# Side-chain preferences in a nanobody against a DUF971 domain

The surface covered by the nanobody lay mainly on two stretches of the DUF971 domain-containing protein from an Acidimicrobiia bacterium. One was the N-terminal tail with the strand that follows it, and the other was a later strand leading into a glycine-rich turn. Both offered exposed backbone alongside hydrophobic side chains.

Target sequence: MSTFPQRIEVNEGTRVDITWDDGTETSYPARQLRVACMCAGCREPVGQAALQALLAGDDPITITETALVGGYALRFVFGPDGHGTGVYPLEDLRAMTESTAQ

Starting nanobody: QVQLQESGGGLVQAGGSLRLSCAASGRISSLAYTAWFRQTPGKEREFVAAIDFNVDTTLYADSVKGRLTISRGNAKNTVSLQMNVLKPDDTAVYYCAAVELEGGIYDFYWGQGTQVTVSS

Folding the sequences together gives this model.
């Protein structure tokens, strides 16, 4: 399984599409990525409570900024809460989609 | 269409040095990053070093800090990796990569790899 991307695109702030070097394409809704954040704050009870409040609200979760970290991970800033402290290694993103696809 | 080619690999004794080079055969107009990765058989490619052109800084994996140095080469779109105090654990195929960012889209270009072998 390849973890080396050829192309990464954030479509309309609602999902991330990755084309991998083996020709595989994966897609990640912004909501899925926000739920999957493993930053230190999100692992704490107060961070999880804030996330649950966000998910219960009416506003769609979006991606407002994207950054490539060291060529091996992505960082996103989410709306509406402005959360931007999660780092998503490319290998973890690939594994996440494989689990979902099954 | 951009193609990258690595050079400078080879066999070296532990403690020795090598200098890898990466040259582009096309134009990269919106260059955001250049990087080196390495891979041993049966493992995933691991990050080694990068130049981030957006903030004009360099990044290194912890396993190579102080021993490997990434730098721009003499020619445009050329990047080098100076490798000092090499260890058997540094044995791998080394790949260079270039990343464009335009219109919110990252496009990656990968080289074909060059073998580095460090004998004990």
């Amino acid at each position: 399984m390849s973890t080396f991307p050829q192309r990464i695109e954030v479509n309309e702030g609602t999902r991330v599409d990755i084309t991998w070097d083996d020709g595989t394409e994966t897609s990640y809704p912004a909501r899925q990525l926000r739920v999957a954040c493993m930053c230190a704050g999100c692992r704490e009870p107060v961070g999880q409570a804030a996330l649950q409040a966000l998910l219960a609200g009416d506003d769609p979760i979006t991606i407002t900024e994207t950054a490539l970290v060291g060529g091996y991970a992505l960082r996103f800033v989410f709306g509406p809460d402005g959360h931007g402290t999660g780092v998503y290694p490319l290998e973890d993103l690939r594994a996440m989609t494989e689990s979902t696809a099954q | 269409q951009v193609q990258l080619q690595e050079s400078g690999g080879g066999l070296v004794q532990a403690g020795g040095s090598l200098r890898l080079s990466c040259a582009a055969s096309g134009r990269i107009s919106s260059l955001a990053y250049t990087a080196w990765f390495r891979q041993t058989p049966g493992k995933e490619r691991e990050f080694v070093a990068a130049i981030d052109f957006n903030v004009d800084t360099t990044l290194y994996a912890d396993s190579v800090k102080g021993r490997l140095t990434i730098s721009r080469g003499n020619a445009k779109n050329t990047v080098s990796l100076q490798m000092n105090v090499l260890k058997p654990d540094d044995t791998a195929v080394y790949y260079c990569a270039a990343v464009e960012l335009e219109g919110g889209i990252y496009d990656f270009y990968w080289g074909q790899g060059t073998q580095v072998t460090v004998s004990s």

Residues were numbered sequentially along each chain, without an antibody numbering scheme. All structures were computed, and every effect on binding was a prediction drawn from them rather than a measurement.

In the starting complex, the nanobody's CDR3 ran alongside the target's first strand, with Tyr106 and Phe108 forming backbone hydrogen bonds to target Ile8 and Gln6, respectively. Framework residues Phe37, Arg45 and Trp110 gathered around target Phe4, while Tyr33, Phe47 and Leu59 faced the target segment from Leu68 to Tyr72. Each mutant was built on, and compared with, the best design up to that point, termed the current lead.

## The periphery of CDR1 and CDR2

Ala32Ile, in CDR1, increased predicted affinity and became the current lead. Neither alanine nor isoleucine touched the target consistently, although the neighbouring Tyr33 gained a hydrogen bond to the backbone of target Gly70. The bulkier side chain may have acted indirectly, by adjusting the loop.

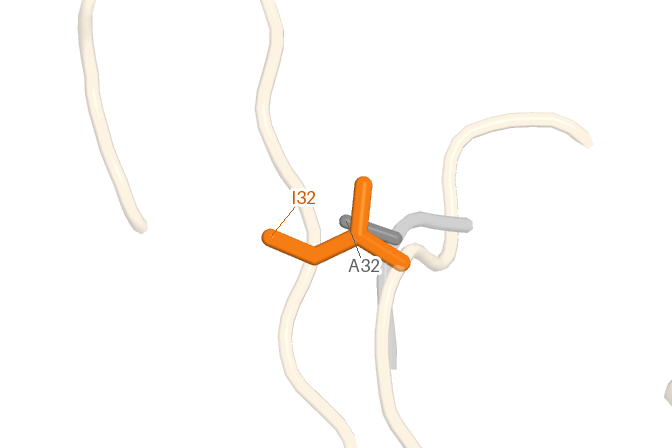
Ala32Ile, with the old side chain in gray and the new one in orange; target residues, blue in these close-ups, are too distant to appear here. In every panel, a dashed line is a polar contact in that particular model; the text follows the consensus of the predictions, so the two can differ.

Phe53Leu, in CDR2, was predicted to be neutral and was not retained. Neither side chain had a stable partner on the target, so the ring appeared dispensable. Elsewhere, binder Leu59 reached target Tyr72 and binder Phe108 reached target Leu90, without evident benefit.

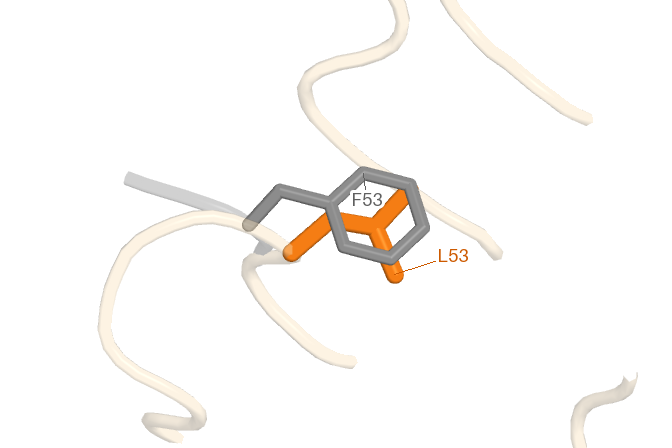
Phe53Leu, with no target residue near enough to be drawn.

## The surface around target Leu68 and the glycine turn

Phe108Tyr, in CDR3, left predicted affinity essentially unchanged, and the current lead kept phenylalanine. Both residues paired with the backbone of target Gln6 and lay against target Pro5, Gln6 and Ile8. Tyrosine added a hydrogen bond to the backbone of target Gly71 and a contact with target Phe4, but lost contact with target Leu68. These changes may have offset one another.

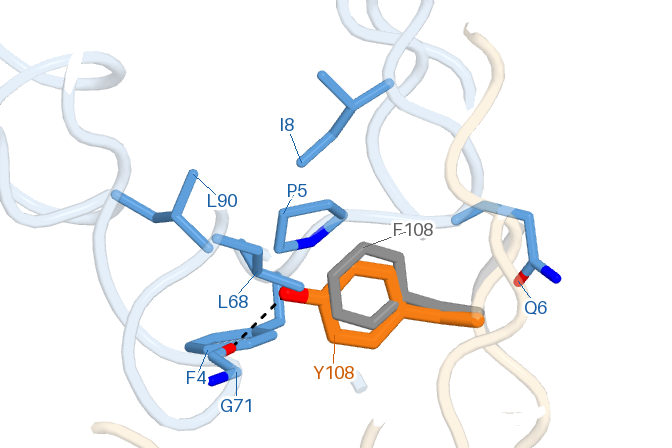
Phe108Tyr among target Phe4, Pro5, Gln6, Ile8, Leu68, Gly71 and Leu90.

With Val99Leu, also in CDR3, predicted affinity decreased sharply, and valine was kept. Either side chain rested on target Leu68, but in the mutant, binder Tyr106 lost its contact with that leucine and touched target Thr66 instead. The longer side chain probably crowded a space shared with Tyr106, so that added hydrophobic bulk gave a poorer fit.

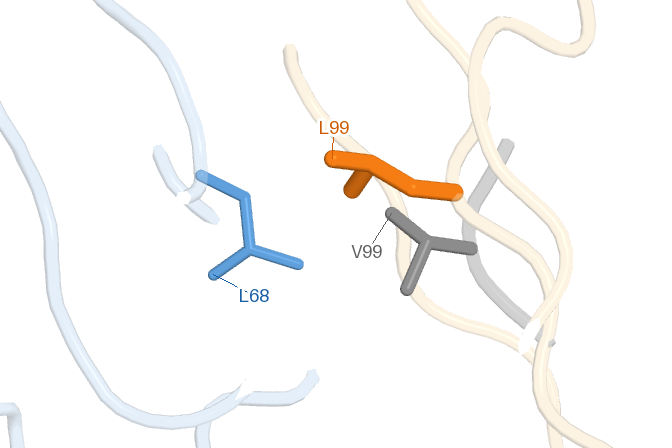
Val99Leu beside target Leu68.

Tyr33Thr, in CDR1, was predicted to be beneficial and was carried forward with Ile32. Tyrosine had covered target Leu68 and Gly70 and hydrogen-bonded to their backbones, whereas threonine only grazed target Gly70 and Gly71. Meanwhile, binder Phe47, Leu59 and Tyr106 gained contacts with target Gly70, Tyr72 and Thr66, respectively. Removing the ring may have let the surrounding surface settle against the turn, outweighing the lost hydrogen bonds.

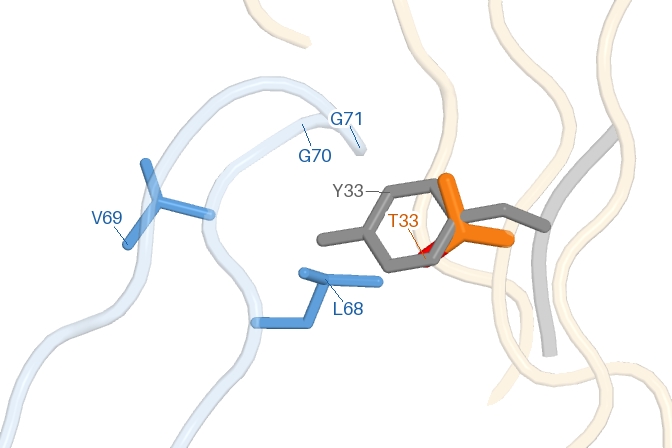
Tyr33Thr facing target Leu68, Val69, Gly70 and Gly71.

## CDR3 along the target's first strand

Tyr106Gln made the nanobody far less likely to bind, by the model, and was discarded. Tyrosine had paired with the backbone of target Ile8 while its side chain spanned target Ile8, Thr66 and Leu68, bridging both stretches of the site. The mutant could not be placed reliably on the target. A flexible polar amide was presumably a poor cover for this largely hydrophobic patch.

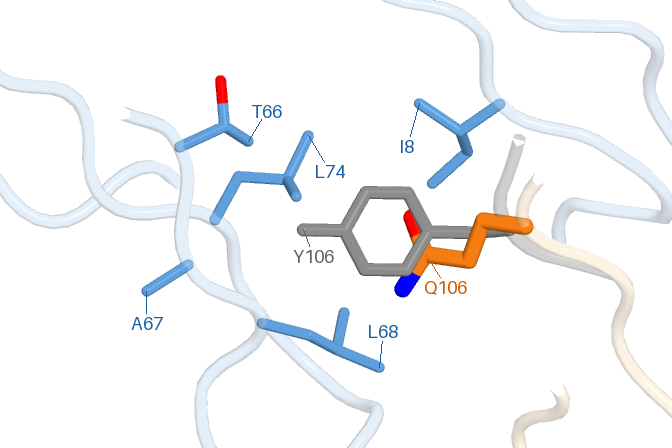
Tyr106Gln, overlaid on the earlier design's pose, with target Ile8, Thr66, Ala67, Leu68 and Leu74.

Phe108Tyr, now made in the Thr33 background, increased predicted affinity and joined the current lead. Tyrosine again kept the pairing with target Gln6 and hydrogen-bonded to the backbone of target Gly71. It lay against target Pro5, Gln6 and Gly71, giving up phenylalanine's contacts with target Ile8, Leu68 and Leu90.

Around the turn, binder Thr33 settled on target Gly70, binder Asp52 gained a hydrogen bond to that glycine's backbone, and binder Leu59 moved from target Tyr72 to Val69, while binder Phe47 left Gly70. Because the Gly71 bond had also formed in the earlier, neutral mutant, it could not alone explain the gain. The two backgrounds differed only at position 33, suggesting that the hydroxyl paid off once a smaller residue there allowed the turn to be gripped from several sides.

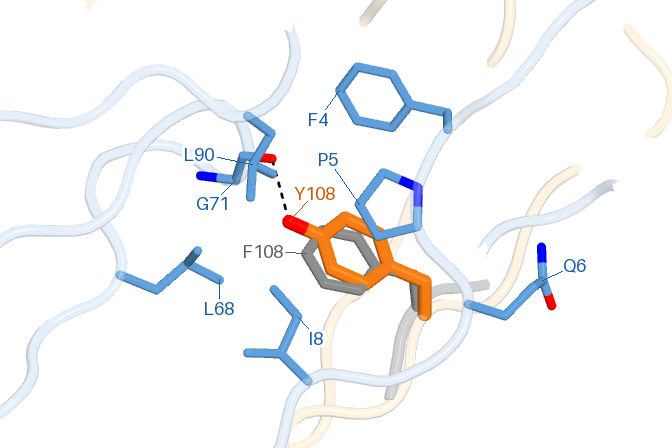
Phe108Tyr in the Thr33 background, with target Phe4, Pro5, Gln6, Ile8, Leu68, Gly71 and Leu90.

Ile105Met had no appreciable effect on predicted affinity, so isoleucine remained. Both side chains lay across target Arg7 and Glu9. The aliphatic stems of these charged residues seemed to accept a branched or an unbranched hydrophobic partner equally well.

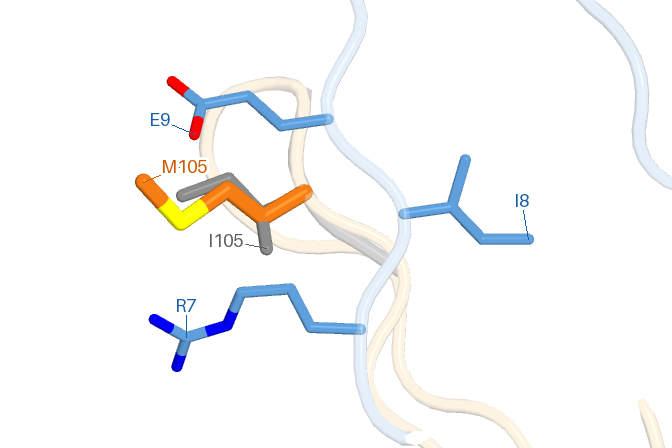
Ile105Met over target Arg7, Ile8 and Glu9.

Asp107Tyr was predicted to be neutral and was set aside. Aspartate had formed a salt bridge with target Arg7, and tyrosine replaced it with packing against the same residue. Aromatic rings often associate with arginine, which may have compensated for the lost charge pair.

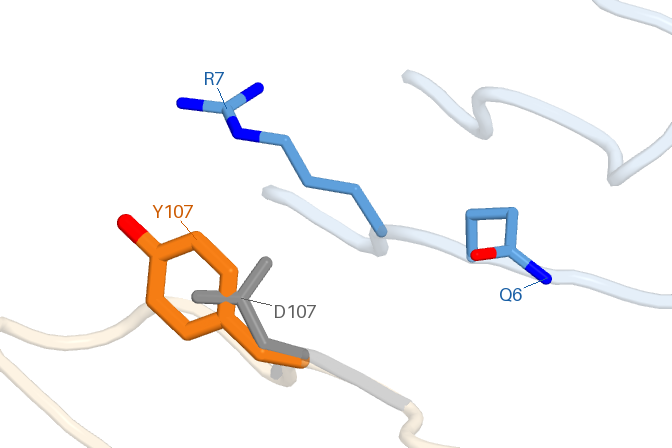
Asp107Tyr next to target Gln6 and Arg7.

## The flanks of the CDR3 strand and the glycine turn

Asp52Leu, in CDR2, was predicted to be strongly deleterious, and aspartate stayed. Its hydrogen bond to the backbone of target Gly70 disappeared, leaving leucine in only marginal contact with that residue. Glycine offers a hydrophobic group little to pack against, and leucine probably left the exposed backbone without a polar partner.

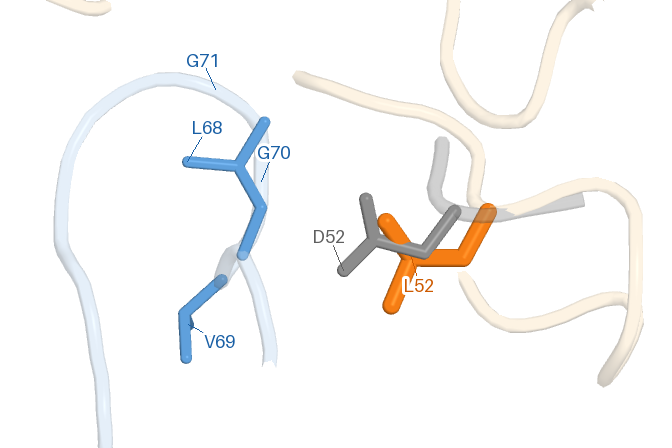
Asp52Leu near target Leu68, Val69, Gly70 and Gly71.

Asp107Glu, in CDR3, left the nanobody about as likely to bind, by the model, and was not adopted. Glutamate preserved the salt bridge with target Arg7. The long, flexible arginine could presumably accommodate the extra methylene group.

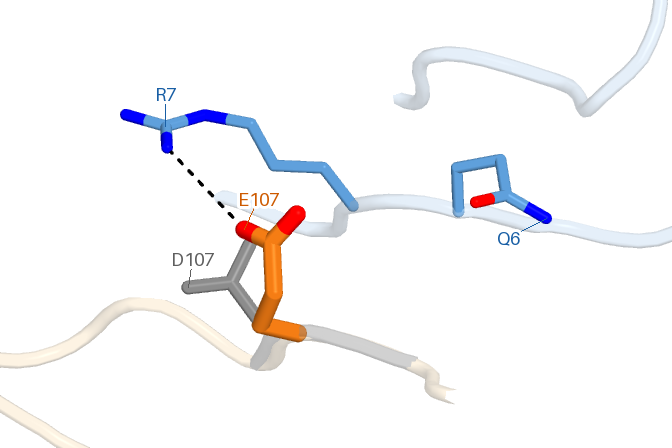
Asp107Glu next to target Gln6 and Arg7.

For Thr33His, predicted affinity decreased, and the current lead kept threonine. Where threonine had touched only target Gly70, histidine also packed against target Leu68 and hydrogen-bonded to its backbone, much as the original tyrosine had. However, binder Asp52 lost its bond to target Gly70. Both ring-bearing residues thus fared worse than threonine despite making more contacts themselves, consistent with bulk here hindering the fit of neighbouring residues.

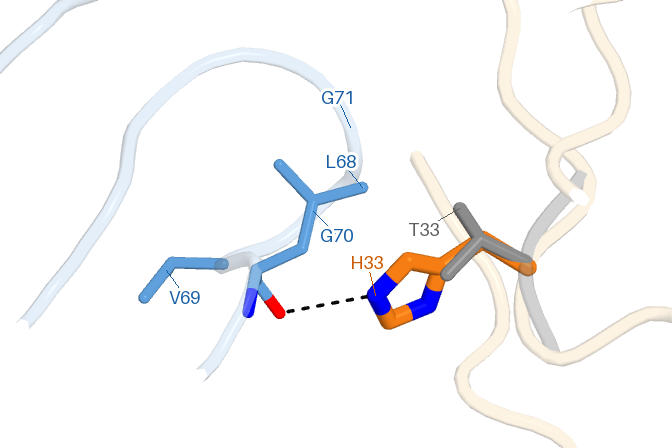
Thr33His facing target Leu68, Val69, Gly70 and Gly71.

Leu59Val, in CDR2, was predicted to be neutral and was not taken further. The shorter side chain exchanged a contact with target Val69 for one with target Tyr72, and these hydrophobic contacts appeared interchangeable.

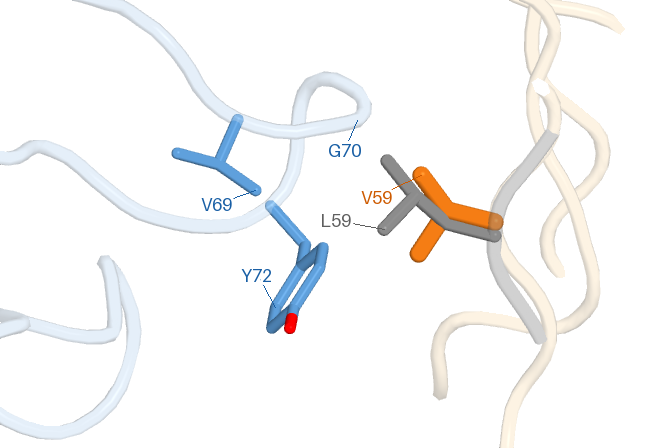
Leu59Val beside target Val69, Gly70 and Tyr72.

## The CDR3 ring positions and the CDR2 rim

Tyr106Asp caused a large decrease in predicted affinity and was rejected. No dependable binding arrangement emerged, so the mutant's contacts could not be read. Aspartate was probably too short to replace the ring over target Ile8, Thr66 and Leu68, and burying a charge there would be costly.

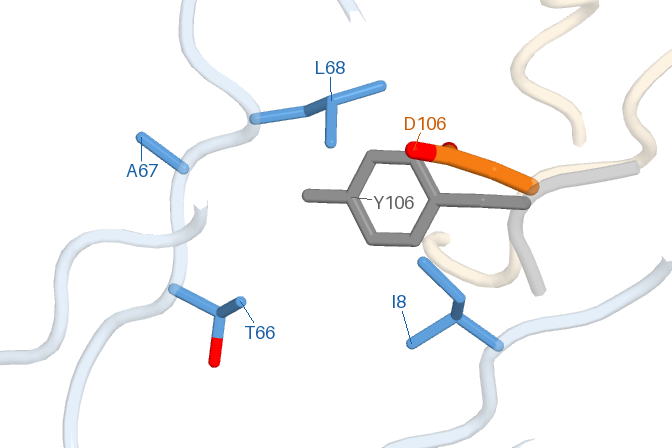
Tyr106Asp, overlaid on the earlier design's pose, with target Ile8, Thr66, Ala67 and Leu68.

Tyr106Asn was predicted to be highly deleterious, and tyrosine again remained. The position of this mutant on the target was likewise uncertain. Since asparagine resembles aspartate in size but is uncharged, charge alone could not account for the losses, and the missing ring was the likelier common cause.

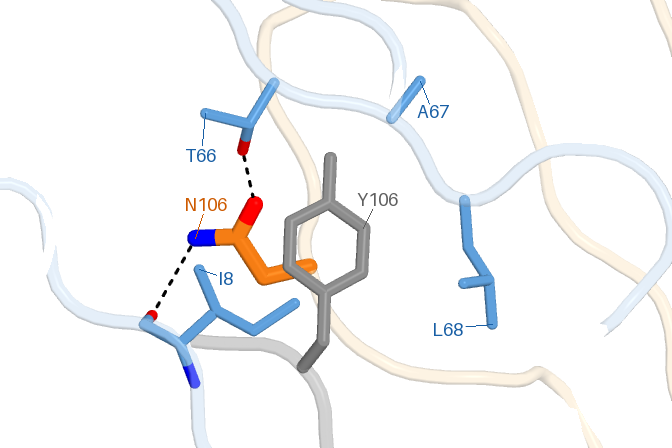
Tyr106Asn with target Ile8, Thr66, Ala67 and Leu68.

With Leu59Tyr, predicted affinity held steady, and leucine was retained. The ring extended the contact from target Val69 to Gly70 and Tyr72, and binder Tyr108 reached target Leu68. However, binder Phe37 lost target Tyr72 and binder Tyr106 lost target Thr66. Packing seemed to have been redistributed without net gain.

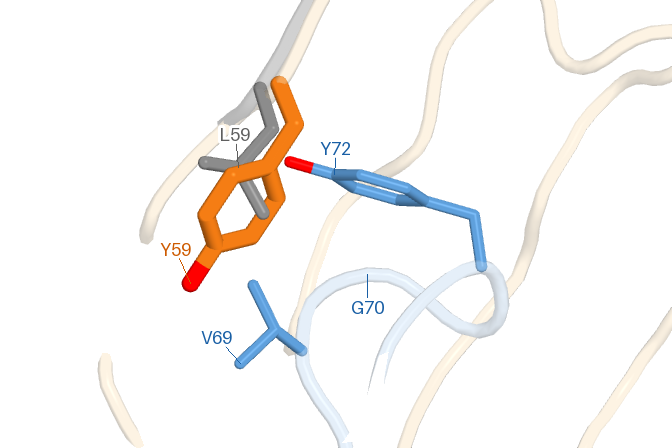
Leu59Tyr beside target Val69, Gly70 and Tyr72.

Tyr108Ser left the nanobody much less likely to bind, by the model, and was dropped. Tyrosine had packed against target Pro5, Gln6 and Gly71 and bonded to the backbones of the latter two, whereas the serine mutant yielded no trustworthy complex. Serine kept a hydroxyl but presumably lacked both the reach to the turn and the ring surface shared by phenylalanine and tyrosine.

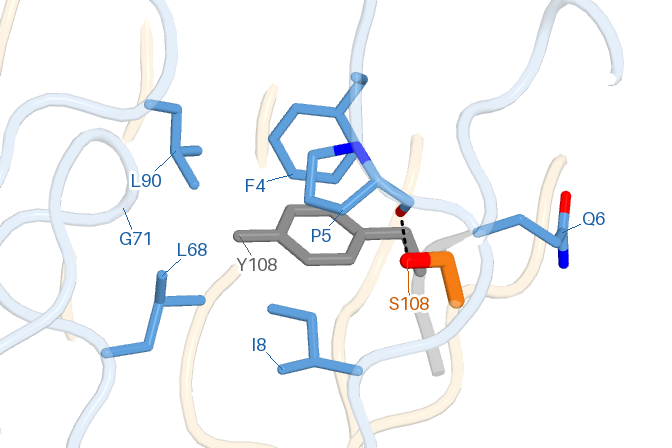
Tyr108Ser among target Phe4, Pro5, Gln6, Ile8, Leu68, Gly71 and Leu90.

Tyr106Leu decreased predicted affinity markedly and was not kept. Leucine preserved the backbone pairing and packing with target Ile8 but reached neither target Thr66 nor Leu68. Binder Thr33 and Asp52 also lost their hold on target Gly70, and binder Leu59 shifted from target Val69 to Tyr72. Hydrophobicity alone therefore seemed insufficient: together with the polar replacements, this mutant pointed to a need for a broad side chain spanning both strands.

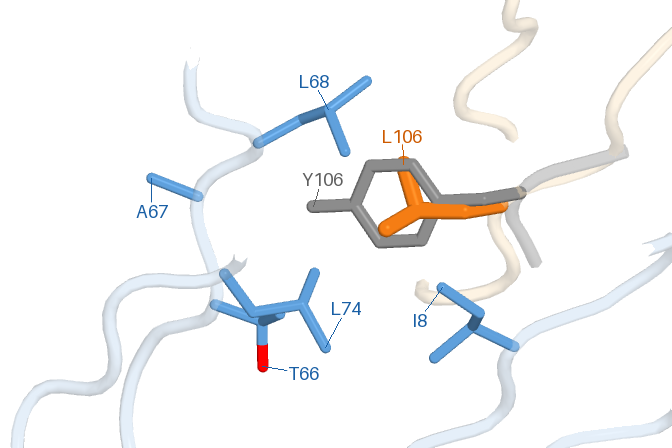
Tyr106Leu with target Ile8, Thr66, Ala67, Leu68 and Leu74.

## The assembled interface

The best design overall carried Ala32Ile/Tyr33Thr/Phe108Tyr. Its predicted affinity was far higher than that of the starting nanobody, and its interface was modelled with confidence.

Final nanobody: QVQLQESGGGLVQAGGSLRLSCAASGRISSLITTAWFRQTPGKEREFVAAIDFNVDTTLYADSVKGRLTISRGNAKNTVSLQMNVLKPDDTAVYYCAAVELEGGIYDYYWGQGTQVTVSS

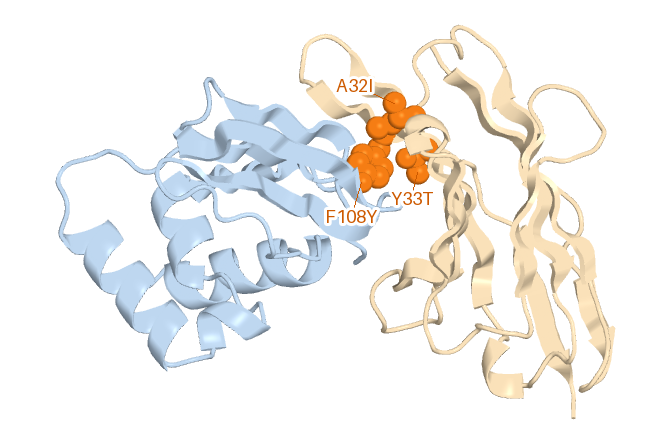
The whole final complex, with the target in pale blue, the nanobody in pale orange and the side chains that differ from the start as orange spheres.

The predictions favored a binder whose CDR3 paired with the backbone of target Gln6 and Ile8 and extended aromatic rings toward the second stretch of the site. Binder position 106 called for tyrosine over target Ile8, Thr66 and Leu68. Position 108 called for a ring, preferably tyrosine bonded to target Gly71 when position 33 was threonine. Compact valine at 99 suited target Leu68, while small threonine at 33 and hydrogen-bonding aspartate at 52 suited target Gly70. Isoleucine was preferred to alanine at 32, apparently indirectly. Binder Phe37, Phe47 and Trp110 supplied further aromatic packing around target Phe4 and Tyr72, although their importance was not tested.

Binder positions 53, 59, 105 and 107 tolerated the substitutions tried, without predicted gain. The changes to avoid, according to the predictions, were replacing the ring at 106 or 108 with a smaller polar or aliphatic side chain, as far as these were tried, adding bulk at 33 or 99, and putting a hydrophobic residue at 52 against the backbone of the glycine turn.